The target is a TNase-like domain-containing protein from Methylomonas. Its site consists mostly of strands, with neighbouring loops and helices, and mixes hydrophobic side chains with charged ones.

Target sequence: MNPSGQTGRLVVLLSLFLLAGTAQAQRLLGVVIGVHDGDTLTLLTDDRQTLKVRLAKIDAPELSQAYGQAAKHGLSDTTYRRRVTVEYTQQDRYGRLIGHVDVGGQDVNLAQVAKGLAWVYRQYSNDPVFLQAERTAQASHLGLWQDPNPIAPWEFRRTEDAR

Starting minibinder, 75 residues: MRRKGRKYIYLSPELKREMREIFEKFFGDTSGEVTEEYADALFDELAKLADKYGIDDKFTFFNQYFDFFEELESQ

A model of the two together, with the target as the first chain:
Amino acid sequence: MNPSGQTGRLVVLLSLFLLAGTAQAQRLLGVVIGVHDGDTLTLLTDDRQTLKVRLAKIDAPELSQAYGQAAKHGLSDTTYRRRVTVEYTQQDRYGRLIGHVDVGGQDVNLAQVAKGLAWVYRQYSNDPVFLQAERTAQASHLGLWQDPNPIAPWEFRRTEDAR
Amino acid sequence: MRRKGRKYIYLSPELKREMREIFEKFFGDTSGEVTEEYADALFDELAKLADKYGIDDKFTFFNQYFDFFEELESQ
Repeated sequence: MNPSGQTGRLVVLLSLFLLAGTAQAQRLLGVVIGVHDGDTLTLLTDDRQTLKVRLAKIDAPELSQAYGQAAKHGLSDTTYRRRVTVEYTQQDRYGRLIGHVDVGGQDVNLAQVAKGLAWVYRQYSNDPVFLQAERTAQASHLGLWQDPNPIAPWEFRRTEDAR
Repeated sequence: MRRKGRKYIYLSPELKREMREIFEKFFGDTSGEVTEEYADALFDELAKLADKYGIDDKFTFFNQYFDFFEELESQ
């Protein structure tokens, strides 16, 4: 199907309108070829595209923050060079897919929280499964919860900017 | 803090040419499933290439490999 010259610009506008109207979850299959921190990875899809994925609902410590490397290693241990499914409904302003990662039937996003390697992102506090996993990890002093006064990554980023 | 600290490995023109050859081998055919074995084969080729050029920090090299082709795709 070949668009005409004027149709090319109209197709771009219609694509933006259709994208705004398509809030349905989408699903990708592929292998994790990079883990960048505790909540960000690179997927090599079946059609050989590389896409950045940001794990939805969680916020891992920054790499420069306490437990940042532990969070990265935890995600890497679960996902690196493994075939995964990613479900997403949106991209962020950096072009990353905001998604849920499944490996072997296990929820990777939830596992990061359950191991004390990530916080539940506050604006998603209405997910009781994630909140319960966070409370359990806190009570068990897992990972970052070994620190009696841990700093949330969104607070850590704010204080770094304010310096 | 979005910016990550980066190590850098110098990529000579000869090395870049071999990186492109591996890229064409694995990314030139967009058909079929990307299996764990497919990805293992890719990383094995990259590890052999790193060894050929005396690169010990394979994690940095792998990251630079994928960054190199990501930058080309965005141009």

All structures and binding outcomes here are computational estimates, and none has been measured. Each mutant is compared with the parent sequence, meaning the best design so far, and substitutions always refer to the binder.

## E36Y

Q: Glu36, in binder helix 2, forms a salt bridge with target Arg82 and a hydrogen bond to the target's Arg83 backbone. What does E36Y do?

A: The mutant is a much poorer predicted binder, with no reliable placement on the target. A bulky, neutral tyrosine probably cannot replace a carboxylate beside these arginines.

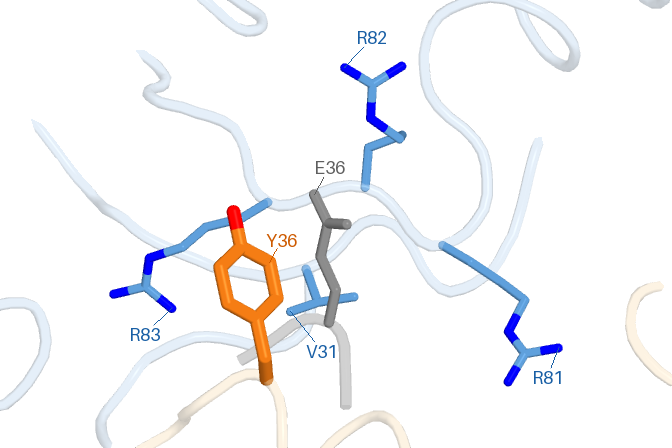
E36Y, with the old side chain gray, the new one orange, and target Val31, Arg81, Arg82 and Arg83 blue. Only one of the repeated predictions is pictured each time, with dashes for its possible hydrogen bonds; the text counts only contacts that most of the models share.

## K4G

Q: Binder loop residue Lys4 only grazes target Leu63. How does K4G fare?

A: The predicted effect is neutral. Gly4 makes no lasting contact, suggesting that the lysine adds little here. Binder Tyr38 also loses its contacts with target Arg48.

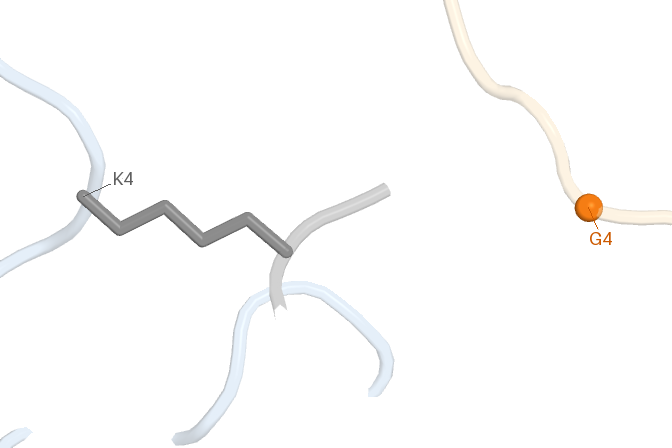
K4G, with no target residue near enough to draw.

## V34D

Q: Binder loop residue Val34 nestles against target Val31, Leu44, Thr45, Asp46 and Arg48, with backbone hydrogen bonds to Asp46 and Arg83. What follows from V34D?

A: The predicted effect is strongly negative, and no dependable complex emerges. Burying a charge among hydrophobic side chains, close to target Asp46, is likely costly.

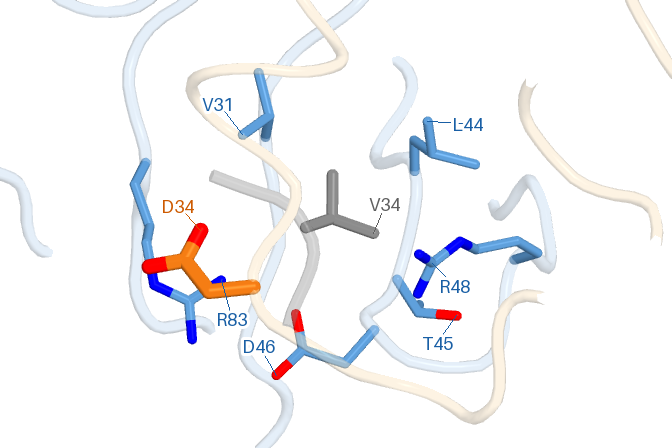
V34D overlaid on the parent's pose, with target Val31, Leu44, Asp46 and Arg48.

## E73Q

Q: Glu73, in binder helix 3, lightly brushes target Thr50. What happens with E73Q?

A: This is a better predicted binder and becomes the parent sequence. Gln73 hydrogen-bonds to the backbone of target Arg48, plausibly because an amide can donate a hydrogen bond where a carboxylate cannot.

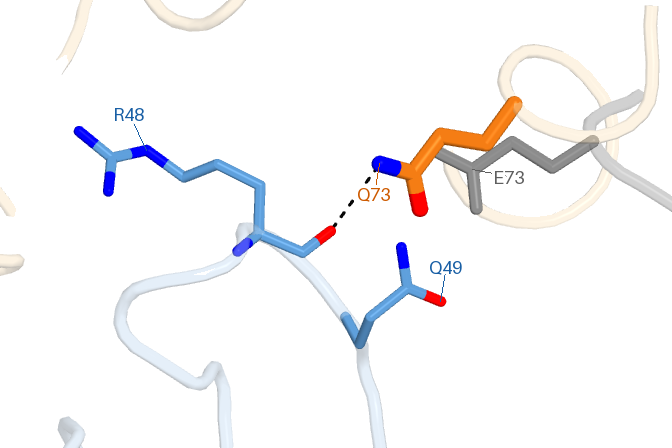
E73Q beside target Arg48 and Gln49.

## R6E/F69T

Q: Binder loop residue Arg6 has no stable partner, while Phe69 in helix 3 rests on target Thr50. What does R6E/F69T do?

A: The predicted effect is strongly positive, and both substitutions are carried forward. Glu6 skims target His36, Thr69 hydrogen-bonds to target Thr50, and binder Asp67 gains a salt bridge with target Lys52. A small hydroxyl side chain may suit this polar spot, but neither substitution can be credited alone.

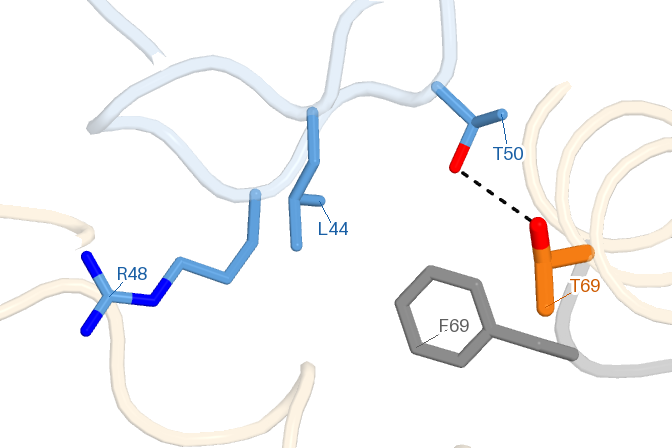
F69T with target Leu44, Arg48 and Thr50.

## R3K

Q: Arg3, in a binder loop, lies against target His36. How does R3K compare?

A: Predicted binding is essentially unchanged, so the parent sequence stays. Lys3 forms salt bridges with target Asp37 and Glu62, which may merely compensate for the lost packing.

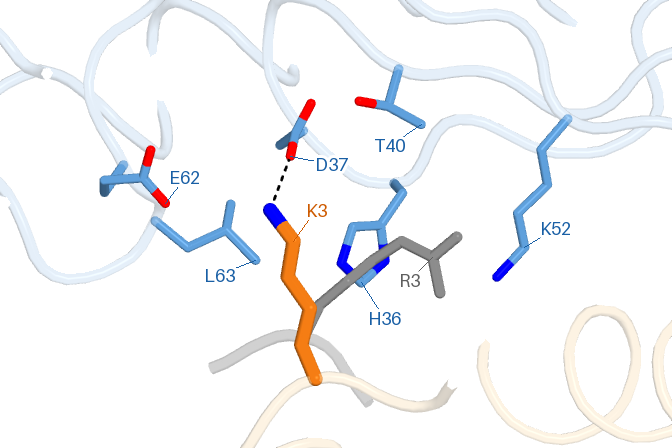
R3K near target His36, Asp37 and Glu62.

## E6D/E36M

Q: Binder Glu6 just reaches target His36, and binder Glu36 engages target Arg82 and Arg83. What comes of E6D/E36M?

A: It is a far poorer predicted binder. Asp6 has no steady partner, and Met36 touches Arg82 without the salt bridge or the Arg83 hydrogen bond, though binder Arg3 gains a salt bridge with target Asp37. Given E36Y, losing Glu36 is the likelier cause, but this pair does not isolate it.

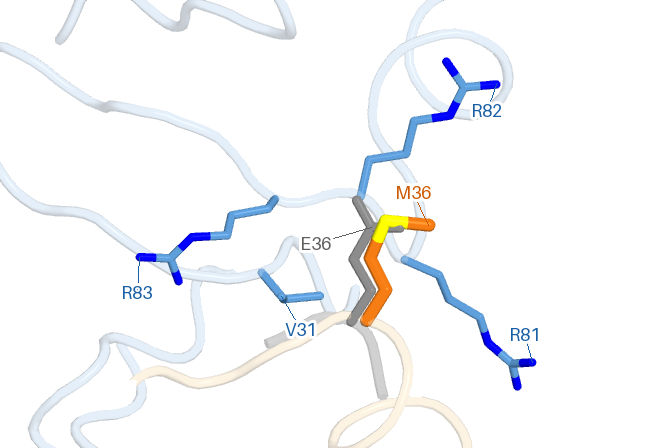
E36M with target Val31, Arg81, Arg82 and Arg83.

## V34H

Q: Binder Val34 sits among target Val31, Leu44, Asp46 and Arg48. What is the effect of V34H?

A: The predicted effect is strongly negative, and the binder's placement becomes uncertain. Together with V34D, this suggests a need for a compact, nonpolar side chain.

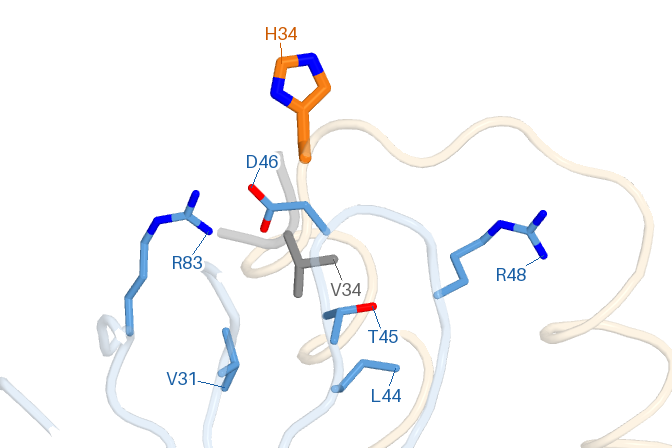
V34H amid target Val31, Leu44, Asp46 and Arg48.

## F43H

Q: Phe43, in binder helix 2, presses against target Ile33, Tyr80 and Arg81. How does F43H fare?

A: The mutant is a poorer predicted binder. His43 still meets Ile33 and Arg81 and hydrogen-bonds to Tyr80, and contacts appear elsewhere, including binder Asn63 with the target's Val35 backbone. These apparently do not make up for the more hydrophobic phenyl ring.

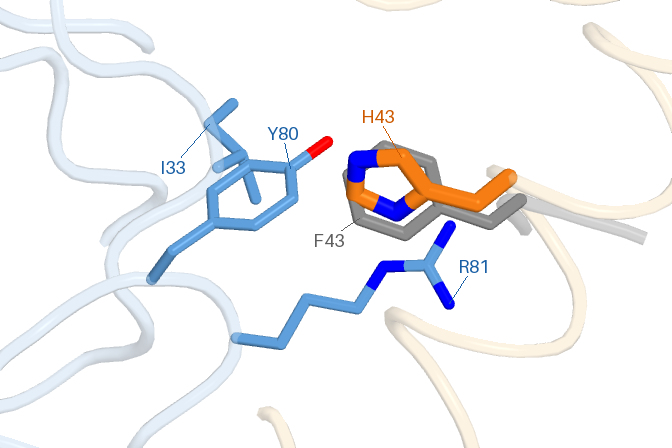
F43H against target Ile33, Tyr80 and Arg81.

## D56E

Q: Binder loop residue Asp56 makes no consistent contact with the target. What does D56E do?

A: The predicted effect is negligible. Glu56 also finds no partner, so its extra length probably matters little.

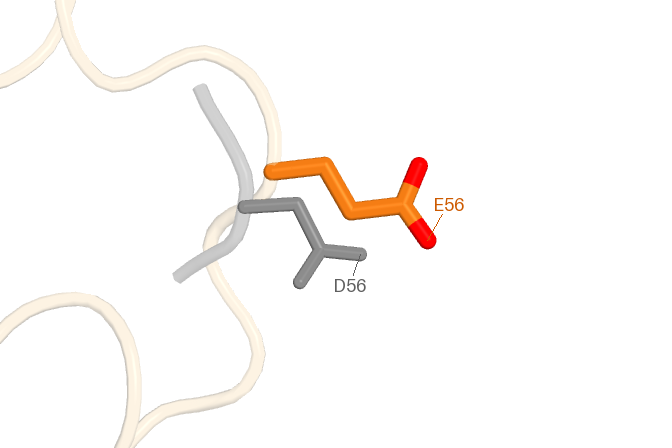
D56E, with no target residue within drawing range.

## Y38E

Q: Tyr38, in binder helix 2, both leans on and hydrogen-bonds to target Arg48. What happens with Y38E?

A: The result is a much poorer predicted binder. Glu38 forms a salt bridge with Arg48, while binder Val34 trades packing against target Asp46 for target Gly30. The ring may support the local arrangement in a way charge cannot, although K4G loses the Tyr38 contacts harmlessly, so those alone do not explain the drop.

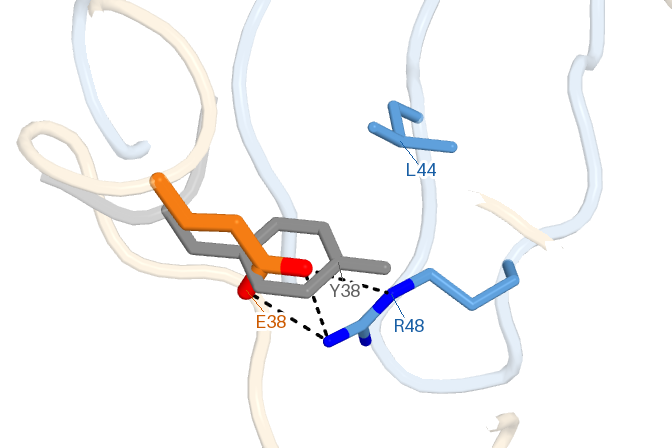
Y38E beside target Leu44 and Arg48.

## E70A

Q: Glu70, in binder helix 3, touches target Thr50 and forms a salt bridge with target Lys52. How does E70A compare?

A: It is an about equal predicted binder, and Glu70 is retained. Ala70 keeps only the Thr50 contact. The salt bridge may be dispensable because binder Asp67 also pairs with Lys52.

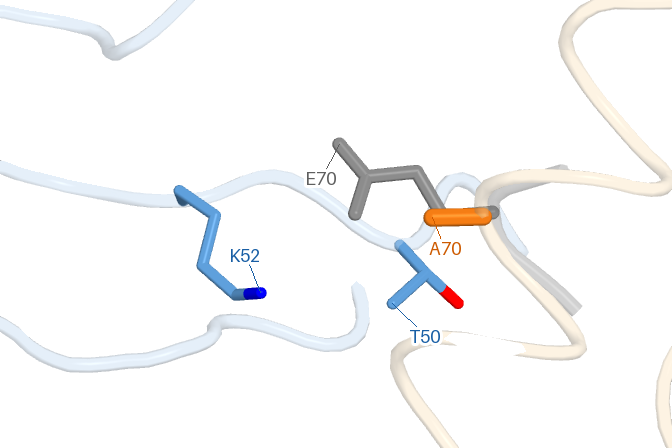
E70A with target Thr50 and Lys52.

## F43H/E70R

Q: Binder Phe43 contacts target Ile33, Tyr80 and Arg81, and binder Glu70 contacts target Thr50 and Lys52. What does F43H/E70R do?

A: The predicted effect is negative. His43 touches and hydrogen-bonds to Arg81 alone, while Arg70 lies against Thr50 and the like-charged Lys52. Binder Phe59 loses target Tyr80, and binder Phe66 gains target Thr50. F43H is unfavorable by itself, so any added cost of charge repulsion is unclear.

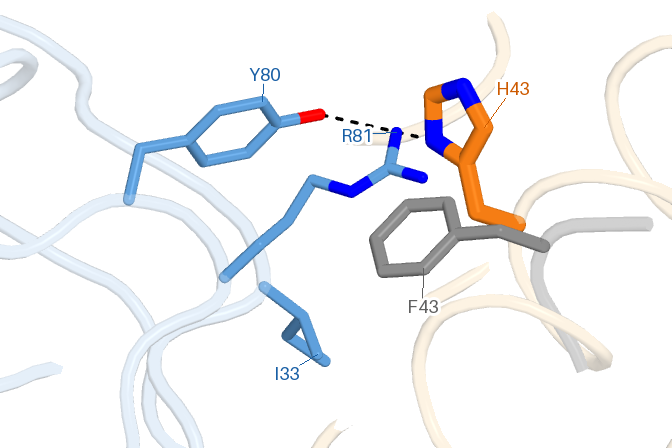
F43H in the double mutant, with target Ile33, Tyr80 and Arg81.

## F66A

Q: Phe66, in binder helix 3, rests on target Ile33. What follows from F66A?

A: This mutant is a far better predicted binder and becomes the parent sequence. Ala66 contacts target Ile33 and Thr42, while binder Asn63 and Glu70 gain hydrogen bonds to the backbones of target Val35 and Lys52, respectively. Removing the ring probably lets the helix settle closer to the strands.

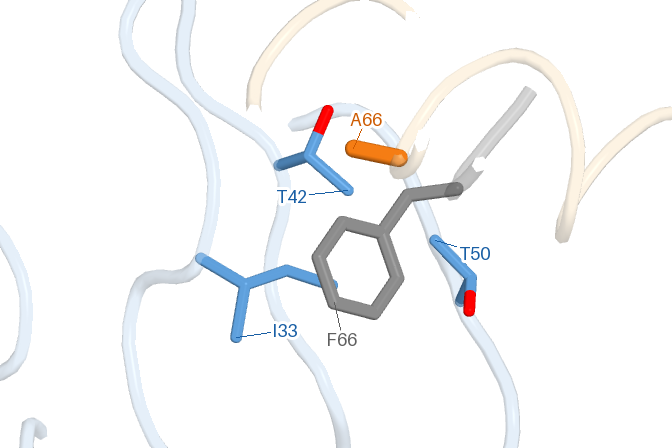
F66A with target Ile33, Thr42 and Thr50.

## E33V

Q: Binder loop residue Glu33 forms a salt bridge with target Arg83 and lies against the similarly charged target Asp46. How does E33V fare?

A: The predicted effect is neutral, and Glu33 stays. Val33 touches both residues, so losing an attraction and a repulsion together may roughly balance.

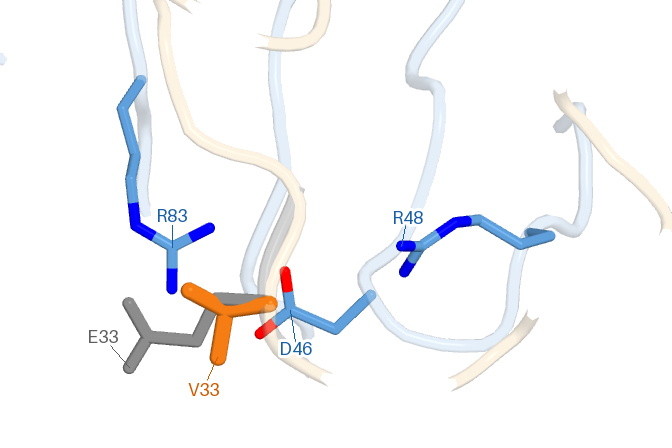
E33V near target Asp46, Arg48 and Arg83.

## E6W/A39L

Q: Binder Glu6 now touches target Leu63, and Ala39 in binder helix 2 meets target Val31. What comes of E6W/A39L?

A: It is a much poorer predicted binder. Trp6 spreads over target His36, Asp37, Thr40, Lys52 and Leu63, hydrogen-bonding to Asp37, and Leu39 still meets Val31. Contacts form with target Thr50, but binder Lys4 and Glu33 lose their salt bridges with target Glu160 and Arg83. Either larger side chain may displace the binder, and their effects cannot be separated.

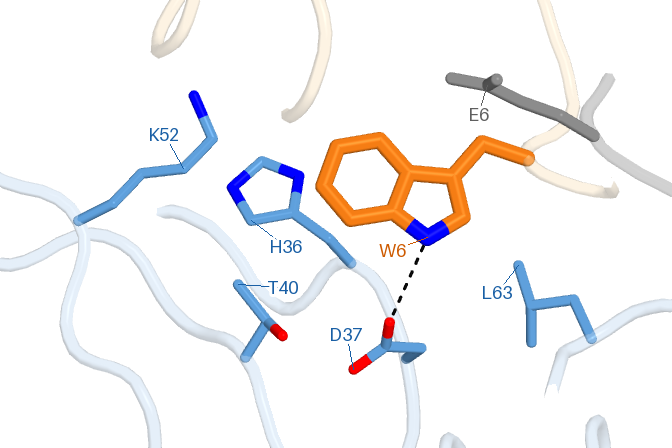
E6W with target His36, Asp37, Thr40, Lys52 and Leu63.

## What the predictions favor

The best design carries R6E/F66A/F69T/E73Q and is a far better predicted binder than the start, with a confidently modelled interface.

Final sequence: MRRKGEKYIYLSPELKREMREIFEKFFGDTSGEVTEEYADALFDELAKLADKYGIDDKFTFFNQYADFTEELQSQ

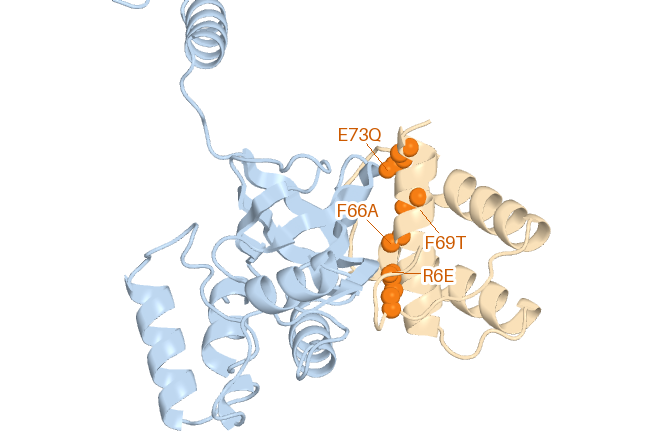
The final complex, with the target pale blue, the binder pale orange and side chains that differ from the start as orange spheres.

The predictions favor a compact hydrophobic residue at binder position 34, against target Val31 and Leu44, and glutamate at 36, facing target Arg82 and Arg83. They prefer tyrosine at 38, beside target Arg48, and phenylalanine at 43, on target Ile33 and Tyr80.

Along binder helix 3, they favor a small residue at 66 and an amide at 73 that can bond to the target backbone. Threonine at 69 and glutamate at 6 are supported only as a pair. Binder positions 3, 4, 33, 56 and 70 tolerate the single substitutions tried.

The predictions argue against charged or bulky polar residues at 34, losing the carboxylate at 36, glutamate at 38, histidine at 43, and enlarging 6 and 39 together. An added salt bridge or hydrogen bond does not by itself improve predicted binding, particularly when it comes at the expense of well-fitted packing.